Side-chain swaps in a nanobody modelled against a PIN domain nuclease

Target, a PIN domain nuclease from Alphaproteobacteria (possibly one domain of the protein): MAYLLDTNAILFGLIMPDKIKPSIRALIRDPANRVCASVASIYEINFKVALGKLWLPVDFDITAHLVQADTELLSINPFHAAAASRLPLINRDPWDRLIAAQALNERLTLISSDKAIQALGVKTLW

Starting nanobody: DVQLQASGGGSVQAGGSLRLSCVASQNGILSYRAGWYRQVPGSQRERVALIHNDRIVYAGSVEGRFTISRDNAKNSIYLQMNNLKPEDSAVYYCRATRGAVYWGQGTQVTVSS

The predicted pose of the binder on its target:
């Protein structure tokens, strides 16, 4: 099975794993599964830290932790960017829209508890 | 149909060395994200070494002793295992991700004390 983590699922998995249901943690940790994270989430996390809206330990390297957790990092390509503009406007968060577009284009199940992302018509699991 | 073929396993005494090879049946399969996993009976497969683009990661238990490498011209990745210990005994699998997940058949490594 193939999964894409939304930004909150990344943060929970790295610093608050008890916020993720045990069955979902098992899916993320199973080496038979493909587990991905978008570079959009890396940007969003690092930018929120720079703005003081998110606190992480000093010198916390998100990318290194994701690679060490066997999480595949997905680049954003032009088709992802264009497809994000065509999603329903019920969710206007640019990061959520990019991540949802990537999940649809790459046929990934999005790991997300965000109901606003579910409204974008992407397959979700939480 | 993509196939990964792992080879190079065998029996060695502790302190010995082995080199594992994994060959892909199609070009490009090992050139993005590829690595080695191992499994002992009754346990989950654990990642031993990974190449993802230009980044290499090792499990802490093998760092300094094992070296992963890639040769795109031969559609191959390798695992050089030095200073082997009995706890390194396992079935070793190669894995690649490029659109989908591909697994090789395992190759047995047995390290006797």
């Amino acid at each position: 099975m193939a999964y894409l983590l939304d930004t909150n699922a990344i943060l929970f998995g790295l610093i608050m794993p008890d916020k993720i249901k045990p069955s979902i943690r098992a899916l993320i940790r199973d080496p038979a599964n493909r587990v991905c994270a978008s570079v959009a989430s890396i940007y969003e996390i690092n930018f929120k830290v720079a703005l003081g809206k998110l606190w992480l330990p000093v010198d916390f390297d998100i990318t290194a932790h994701l690679v060490q957790a066997d999480t595949e990092l997905l680049s954003i390509n032009p088709f992802h960017a264009a497809a994000a503009s065509r999603l329903p406007l019920i969710n206007r968060d640019p990061w959520d829209r990019l991540i949802a577009a990537q999940a649809l284009n790459e046929r990934l199940t999005l790991i997300s508890s965000d109901k606003a992302i579910q409204a974008l018509g992407v397959k979700t699991l939480w | 149909d993509v196939q990964l073929q792992a080879s190079g396993g065998g029996s060695v005494q502790a302190g010995g060395s082995l080199r594992l090879s994994c060959v892909a049946s199609q070009n490009g399969i090992l050139s993005y994200r590829a690595g080695w996993y191992r499994q002992v009976p009754g346990s989950q497969r654990e990642r031993v070494a990974l190449i993802h683009n230009d980044r290499i990661v090792y499990a802490g238990s093998v760092e300094g002793r094992f070296t992963i490498s890639r040769d795109n011209a031969k559609n191959s990745i390798y695992l050089q295992m030095n200073n082997l210990k009995p706890e390194d005994s396992a079935v070793y699998y190669c894995r690649a991700t490029r659109g989908a997940v591909y697994w090789g058949q395992g190759t047995q490594v047995t390290v006797s004390s």

The site comprises the target's helical residues Thr63, Ala64, Val67 and Gln68, strand residues Arg34, Glu72, Leu73 and Leu74, and loop residues Pro31, Ala32, Asn33, Asp70 and Thr71. Numbering is sequential along each chain and follows no antibody scheme. All structures and binding effects are computed, and none has been tested experimentally. Every swap is in the nanobody, and each mutant is built on the running best. Initially this is the starting sequence, which has no reliably placed binding pose.

Mutant 1. R33P puts proline in CDR1, replacing an arginine with no assignable contacts. The swap is a predicted loser for binding. The pose stays uncertain, so no contact explains the loss.

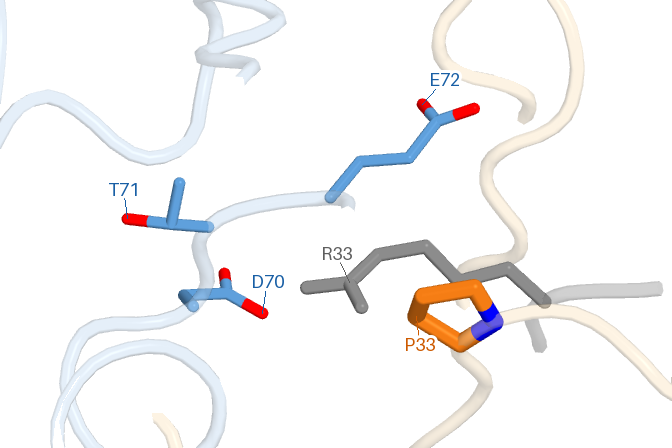
R33P near target Asp70, Thr71 and Glu72, with the old side chain gray, the new one orange and target residues blue. Only one of the repeated predictions is pictured each time, with dashes for its possible hydrogen bonds; the description keeps to bonds found in a majority of the models.

Mutant 2. R33I/R55I/V101I places isoleucine in each CDR, at positions with no established partners. Following these swaps, predicted binding is reduced. No dependable pose emerges, and the three effects cannot be separated.

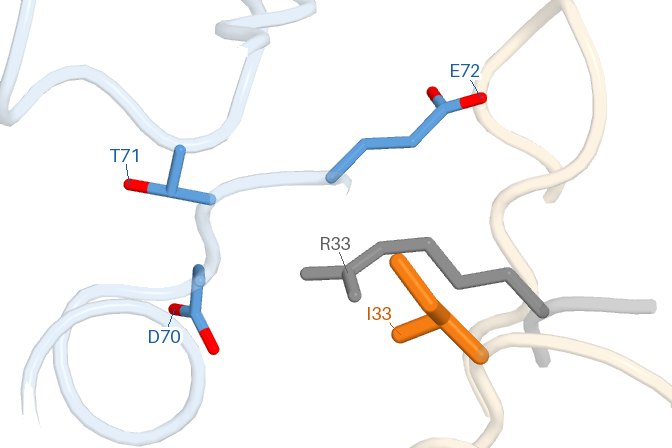
R33I beside target Asp70, Thr71 and Glu72.

Mutant 3. R55V replaces the CDR2 arginine, whose contacts are undefined, with a small branched side chain. In the model it underperforms the running best. Placement is still unresolved, leaving the cause unknown.

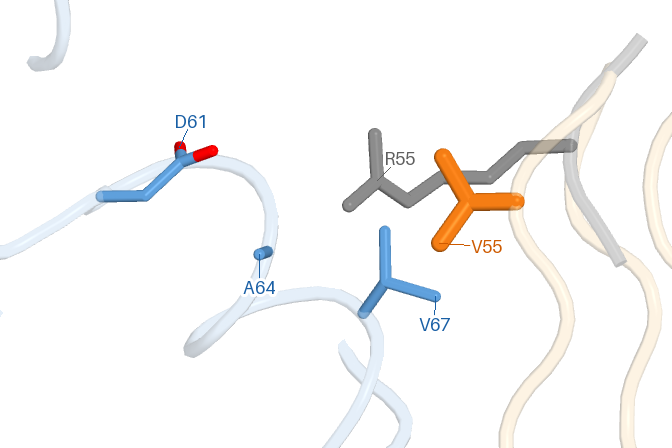
R55V with target Asp61, Ala64 and Val67.

Mutant 4. R95Y exchanges a CDR3 arginine, also without known partners, for an aromatic ring. With it in place, the target is expected to be engaged less well. The model again settles on no trustworthy pose.

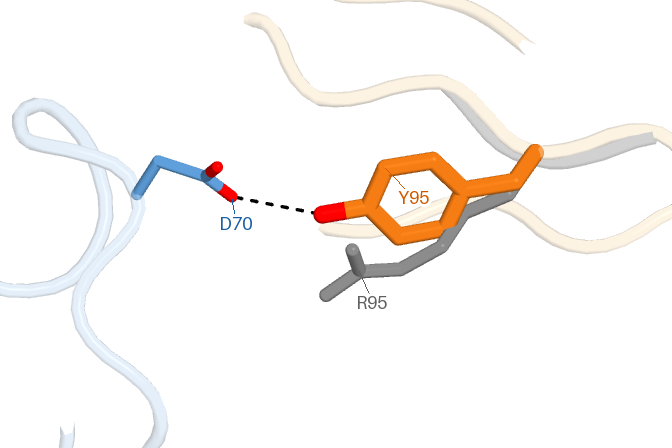
R95Y and target Asp70, with the old binder superposed on the new pose.

Mutant 5. Y32G/R55E/T97D removes a CDR1 ring and adds acids to CDR2 and CDR3, all at positions lacking defined contacts. Put simply, this binder is predicted to stick less tightly. Its orientation is uncertain, and no single swap can be blamed.

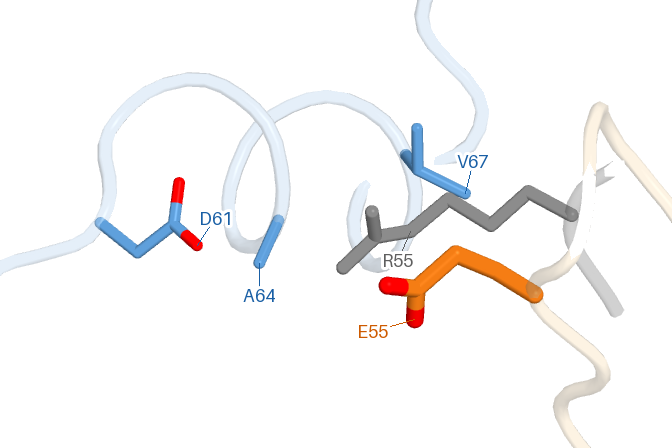
R55E near target Asp61, Ala64 and Val67.

Mutant 6. R95K keeps the positive charge of the unplaced Arg95 on a slimmer side chain. It is a predicted winner and becomes the running best. A defined pose appears, in which Lys95 hydrogen-bonds to the target's Pro31 backbone and forms a salt bridge with its Asp70. The compact amine may fit between these loops more readily than arginine's broad tip.

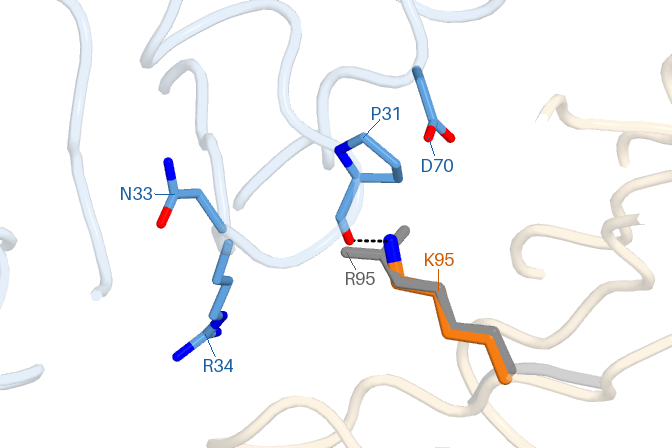
R95K among target Pro31, Asn33, Arg34 and Asp70.

Mutant 7. T97E alters a CDR3 threonine that rests against target Arg34. Following the swap, predicted binding is sharply reduced. The pose becomes unreliable. Although glutamate could in principle pair with Arg34, it may be too long here or be repelled by the target's nearby Glu72.

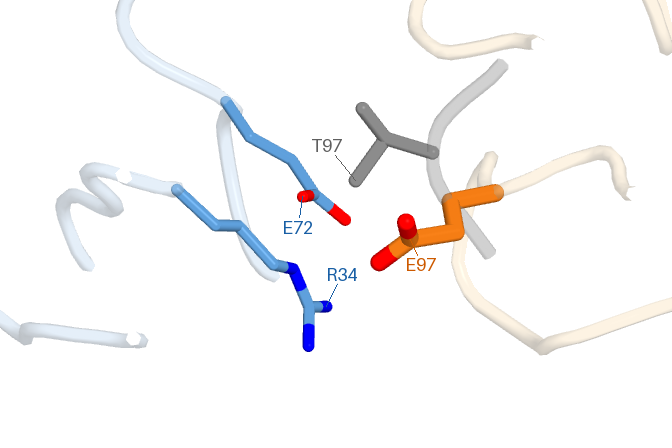
T97E with target Arg34 and Glu72.

Mutant 8. R33D/H52N/V57T changes three contacting residues. Arg33 bonds to the backbone and carboxylate of target Asp70 and lies against Glu72, His52 grazes Glu72 and Leu73, and Val57 meets Val67. The mutant's computed standing is far below the running best. Its placement is no longer secure. An aspartate facing two target acids plausibly causes repulsion, but the other swaps may contribute.

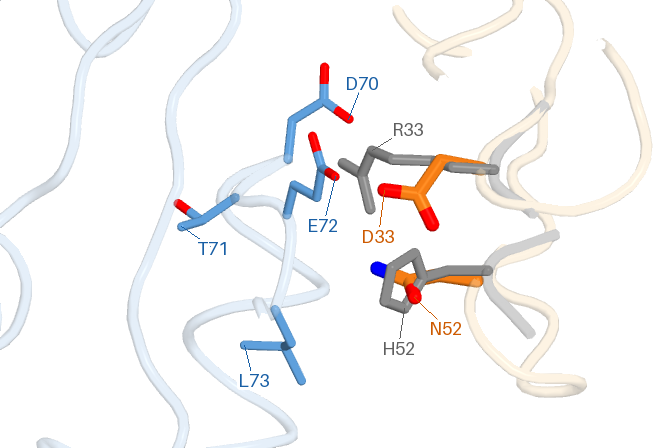
R33D and H52N with target Asp70, Thr71, Glu72 and Leu73, the mutant overlaid on the earlier design's pose.

Mutant 9. G99Y adds a ring to a CDR3 glycine whose backbone hydrogen-bonds to target Arg34. With Tyr99 in place, modelled engagement is much worse. No firm pose survives. The loop may need glycine's flexibility or small size to present its backbone.

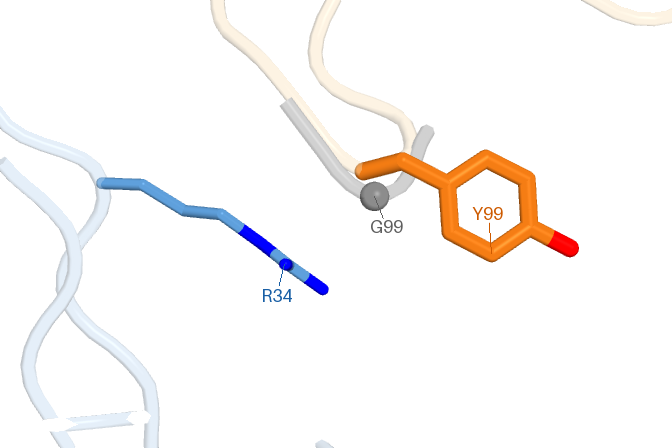
G99Y beside target Arg34.

Mutant 10. V57A trims the CDR2 valine that touches target Val67. The binder is expected to stick more tightly, and the swap is carried forward. Ala57 contacts target Gln68, and the neighbouring binder Tyr58 gains a backbone hydrogen bond to that residue. Framework Arg47 loses its bonds to the target's Val67 backbone and Asp70. The smaller side chain may let CDR2 settle closer to the helix.

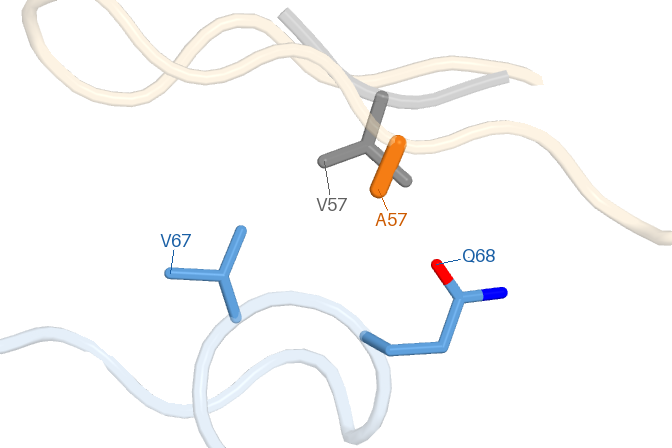
V57A against target Val67 and Gln68.

Mutant 11. R55Y replaces an arginine that now forms a salt bridge with target Asp61 and lies along Thr63 and Val67. The prediction makes it a winner and the new running best. Tyr55 keeps both packing contacts without the salt bridge. A broad ring probably covers this helical face better than a flexible arginine or the small valine of mutant 3, although that was tried in a different background.

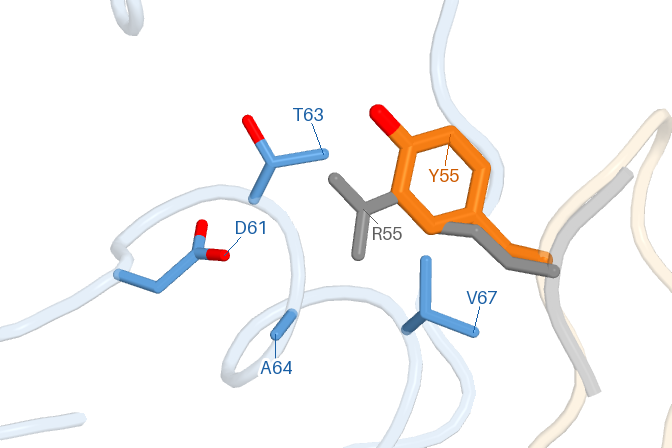
R55Y with target Asp61, Thr63, Ala64 and Val67.

Mutant 12. K95R restores arginine in place of the lysine that hydrogen-bonds to the target's Pro31 backbone. Following the reversal, computed binding is greatly reduced. Arg95 nevertheless bonds to the backbones of both Pro31 and Asn33 on the target. The contacts do not explain the drop, which agrees with the preference for lysine in mutant 6.

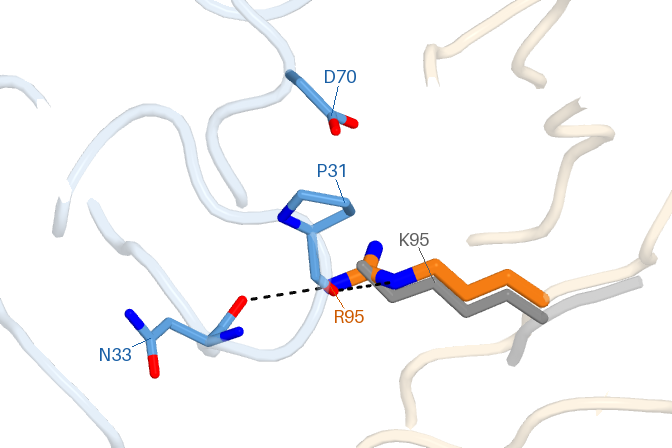
K95R near target Pro31, Asn33 and Asp70.

Mutant 13. R33I, now alone, removes the arginine that salt-bridges target Asp70, hydrogen-bonds to its backbone and touches Glu72. It roughly matches the running best in predicted binding and is not kept. Ile33 retains only the Glu72 contact. At Asp70, the binder's Lys95 gains a salt bridge and Leu50 gains packing, while Tyr37 loses contact. These shifts may offset the lost arginine bonds.

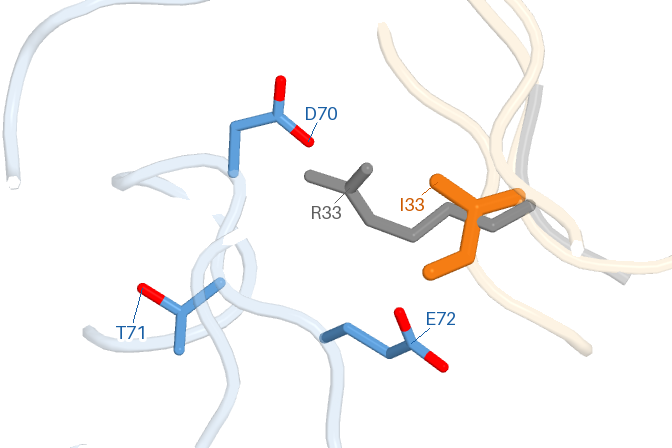
R33I alongside target Asp70, Thr71 and Glu72.

Mutant 14. R33F/K95R/T97V replaces Arg33 at target Asp70 and Glu72, Lys95 at Pro31, and Thr97 at Arg34. With these in place, modelled engagement is about equal, and the running best stands. Phe33 spans target Asp70, Thr71 and Glu72, Arg95 packs against Pro31 and bonds to its backbone and that of Asn33, and Val97 still meets Arg34. The binder's Arg47 gains a salt bridge to Asp70, which Leu50 also touches. The other swaps may compensate for Arg95, so its cost appears to depend on context.

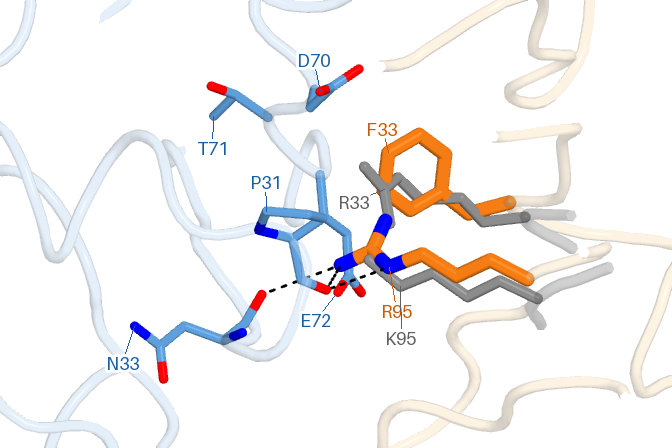
R33F and K95R with target Pro31, Asn33, Asp70, Thr71 and Glu72.

Mutant 15. R33F/N53L/A57V changes the same Arg33, a CDR2 asparagine without a persistent partner, and the alanine now touching target Val67 and Gln68. Put simply, the binder is predicted to hold more tightly, and all three swaps are retained. Phe33 lies over target Asp70 and Glu72, Leu53 reaches Leu73, and Val57 keeps both helix contacts. Binder Arg47 gains a salt bridge to Asp70. Binder Tyr37 loses its contact with Asp70, while Arg47's packing and Tyr58's hydrogen bond at Gln68 disappear. Added nonpolar contact may explain the gain, but no swap is isolated.

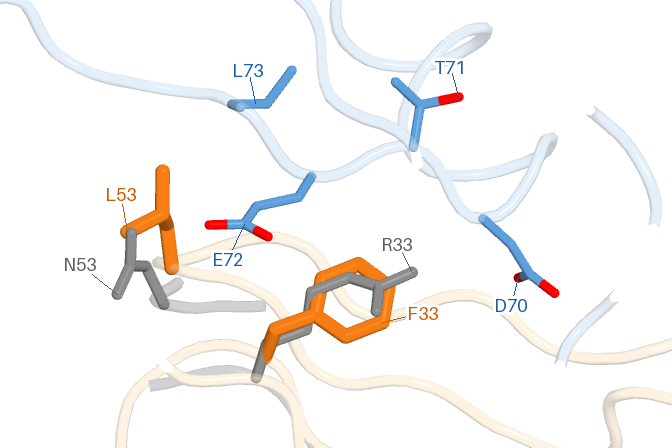
R33F and N53L with target Asp70, Thr71, Glu72 and Leu73.

Mutant 16. Y32K replaces a CDR1 tyrosine that packs against target Glu72 and hydrogen-bonds to both it and the Leu73 backbone. The swap is an expected loser for binding. Lys32 finds no lasting partner, despite the acid nearby. New packing by binder Leu50, Tyr55 and Thr97, on target Val67, Asp61 and Glu72 respectively, does not compensate. Tyrosine's ring and hydroxyl seem to suit this strand better than a mobile charge.

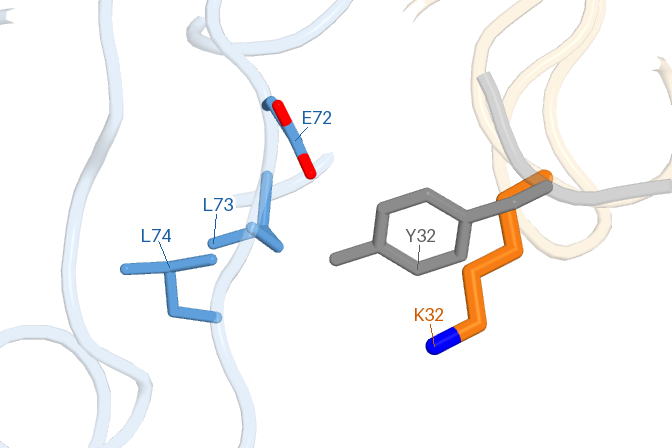
Y32K near target Glu72, Leu73 and Leu74.

Mutant 17. Y55M/K95H/G99R alters the ring covering target Thr63, Ala64 and Val67, the lysine bonded to Pro31, and the glycine bonded to Arg34. By prediction it falls far short of the running best. The pose can no longer be trusted. Arg99 might crowd or repel target Arg34, but the loss cannot be assigned to one swap.

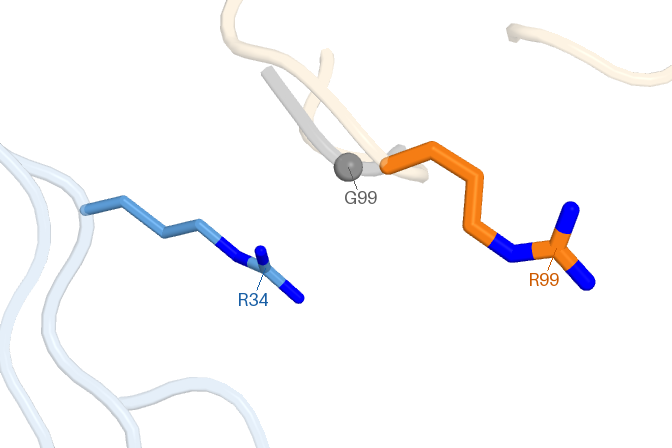
G99R and target Arg34, with the mutant superposed on the earlier design's pose.

The overall best is mutant 15, which differs from the start by R33F/N53L/R55Y/R95K, position 57 having returned to valine. Its predicted binding is far better than the starting nanobody's, and its interface is confidently modelled.

Final nanobody: DVQLQASGGGSVQAGGSLRLSCVASQNGILSYFAGWYRQVPGSQRERVALIHLDYIVYAGSVEGRFTISRDNAKNSIYLQMNNLKPEDSAVYYCKATRGAVYWGQGTQVTVSS

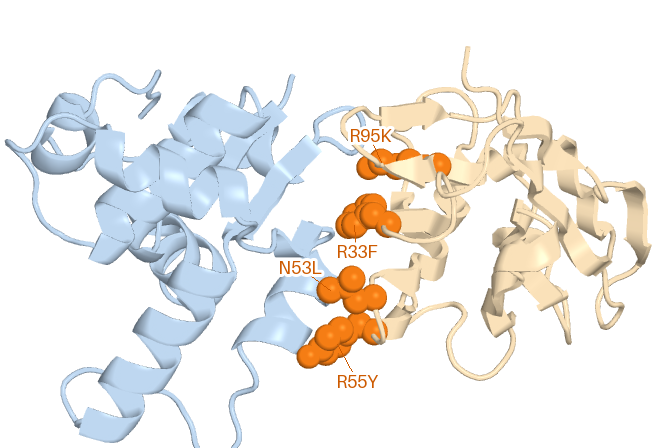
The final complex, with the target pale blue, the binder pale orange and side chains differing from the start as orange spheres.

The predictions favor a binder that covers the target's helix and adjoining strand with aromatic and aliphatic side chains. On the helix, this means Tyr55 over Thr63, Ala64 and Val67, with a small nonpolar residue at binder position 57. Along target Asp70 to Leu73, it means a hydrogen-bonding Tyr32, accompanied by His52, Phe33 and Leu53, although the last two improve the prediction only as part of a set. Binder position 33 need not be charged, and framework Arg47 supplies the final salt bridge to Asp70.

At target Pro31, the models prefer Lys95 for the backbone hydrogen bond, with framework Tyr37 and Trp103 packing alongside. At target Arg34 they favor Gly99, a compact uncharged residue at 97, and retention of the contacting Val101. They argue against bulk at binder position 99, an acid at 97, lysine at 32, arginine alone at 95 and, less certainly, an acid at 33. An opposite charge nearby on the target is not enough to make a charged swap favorable.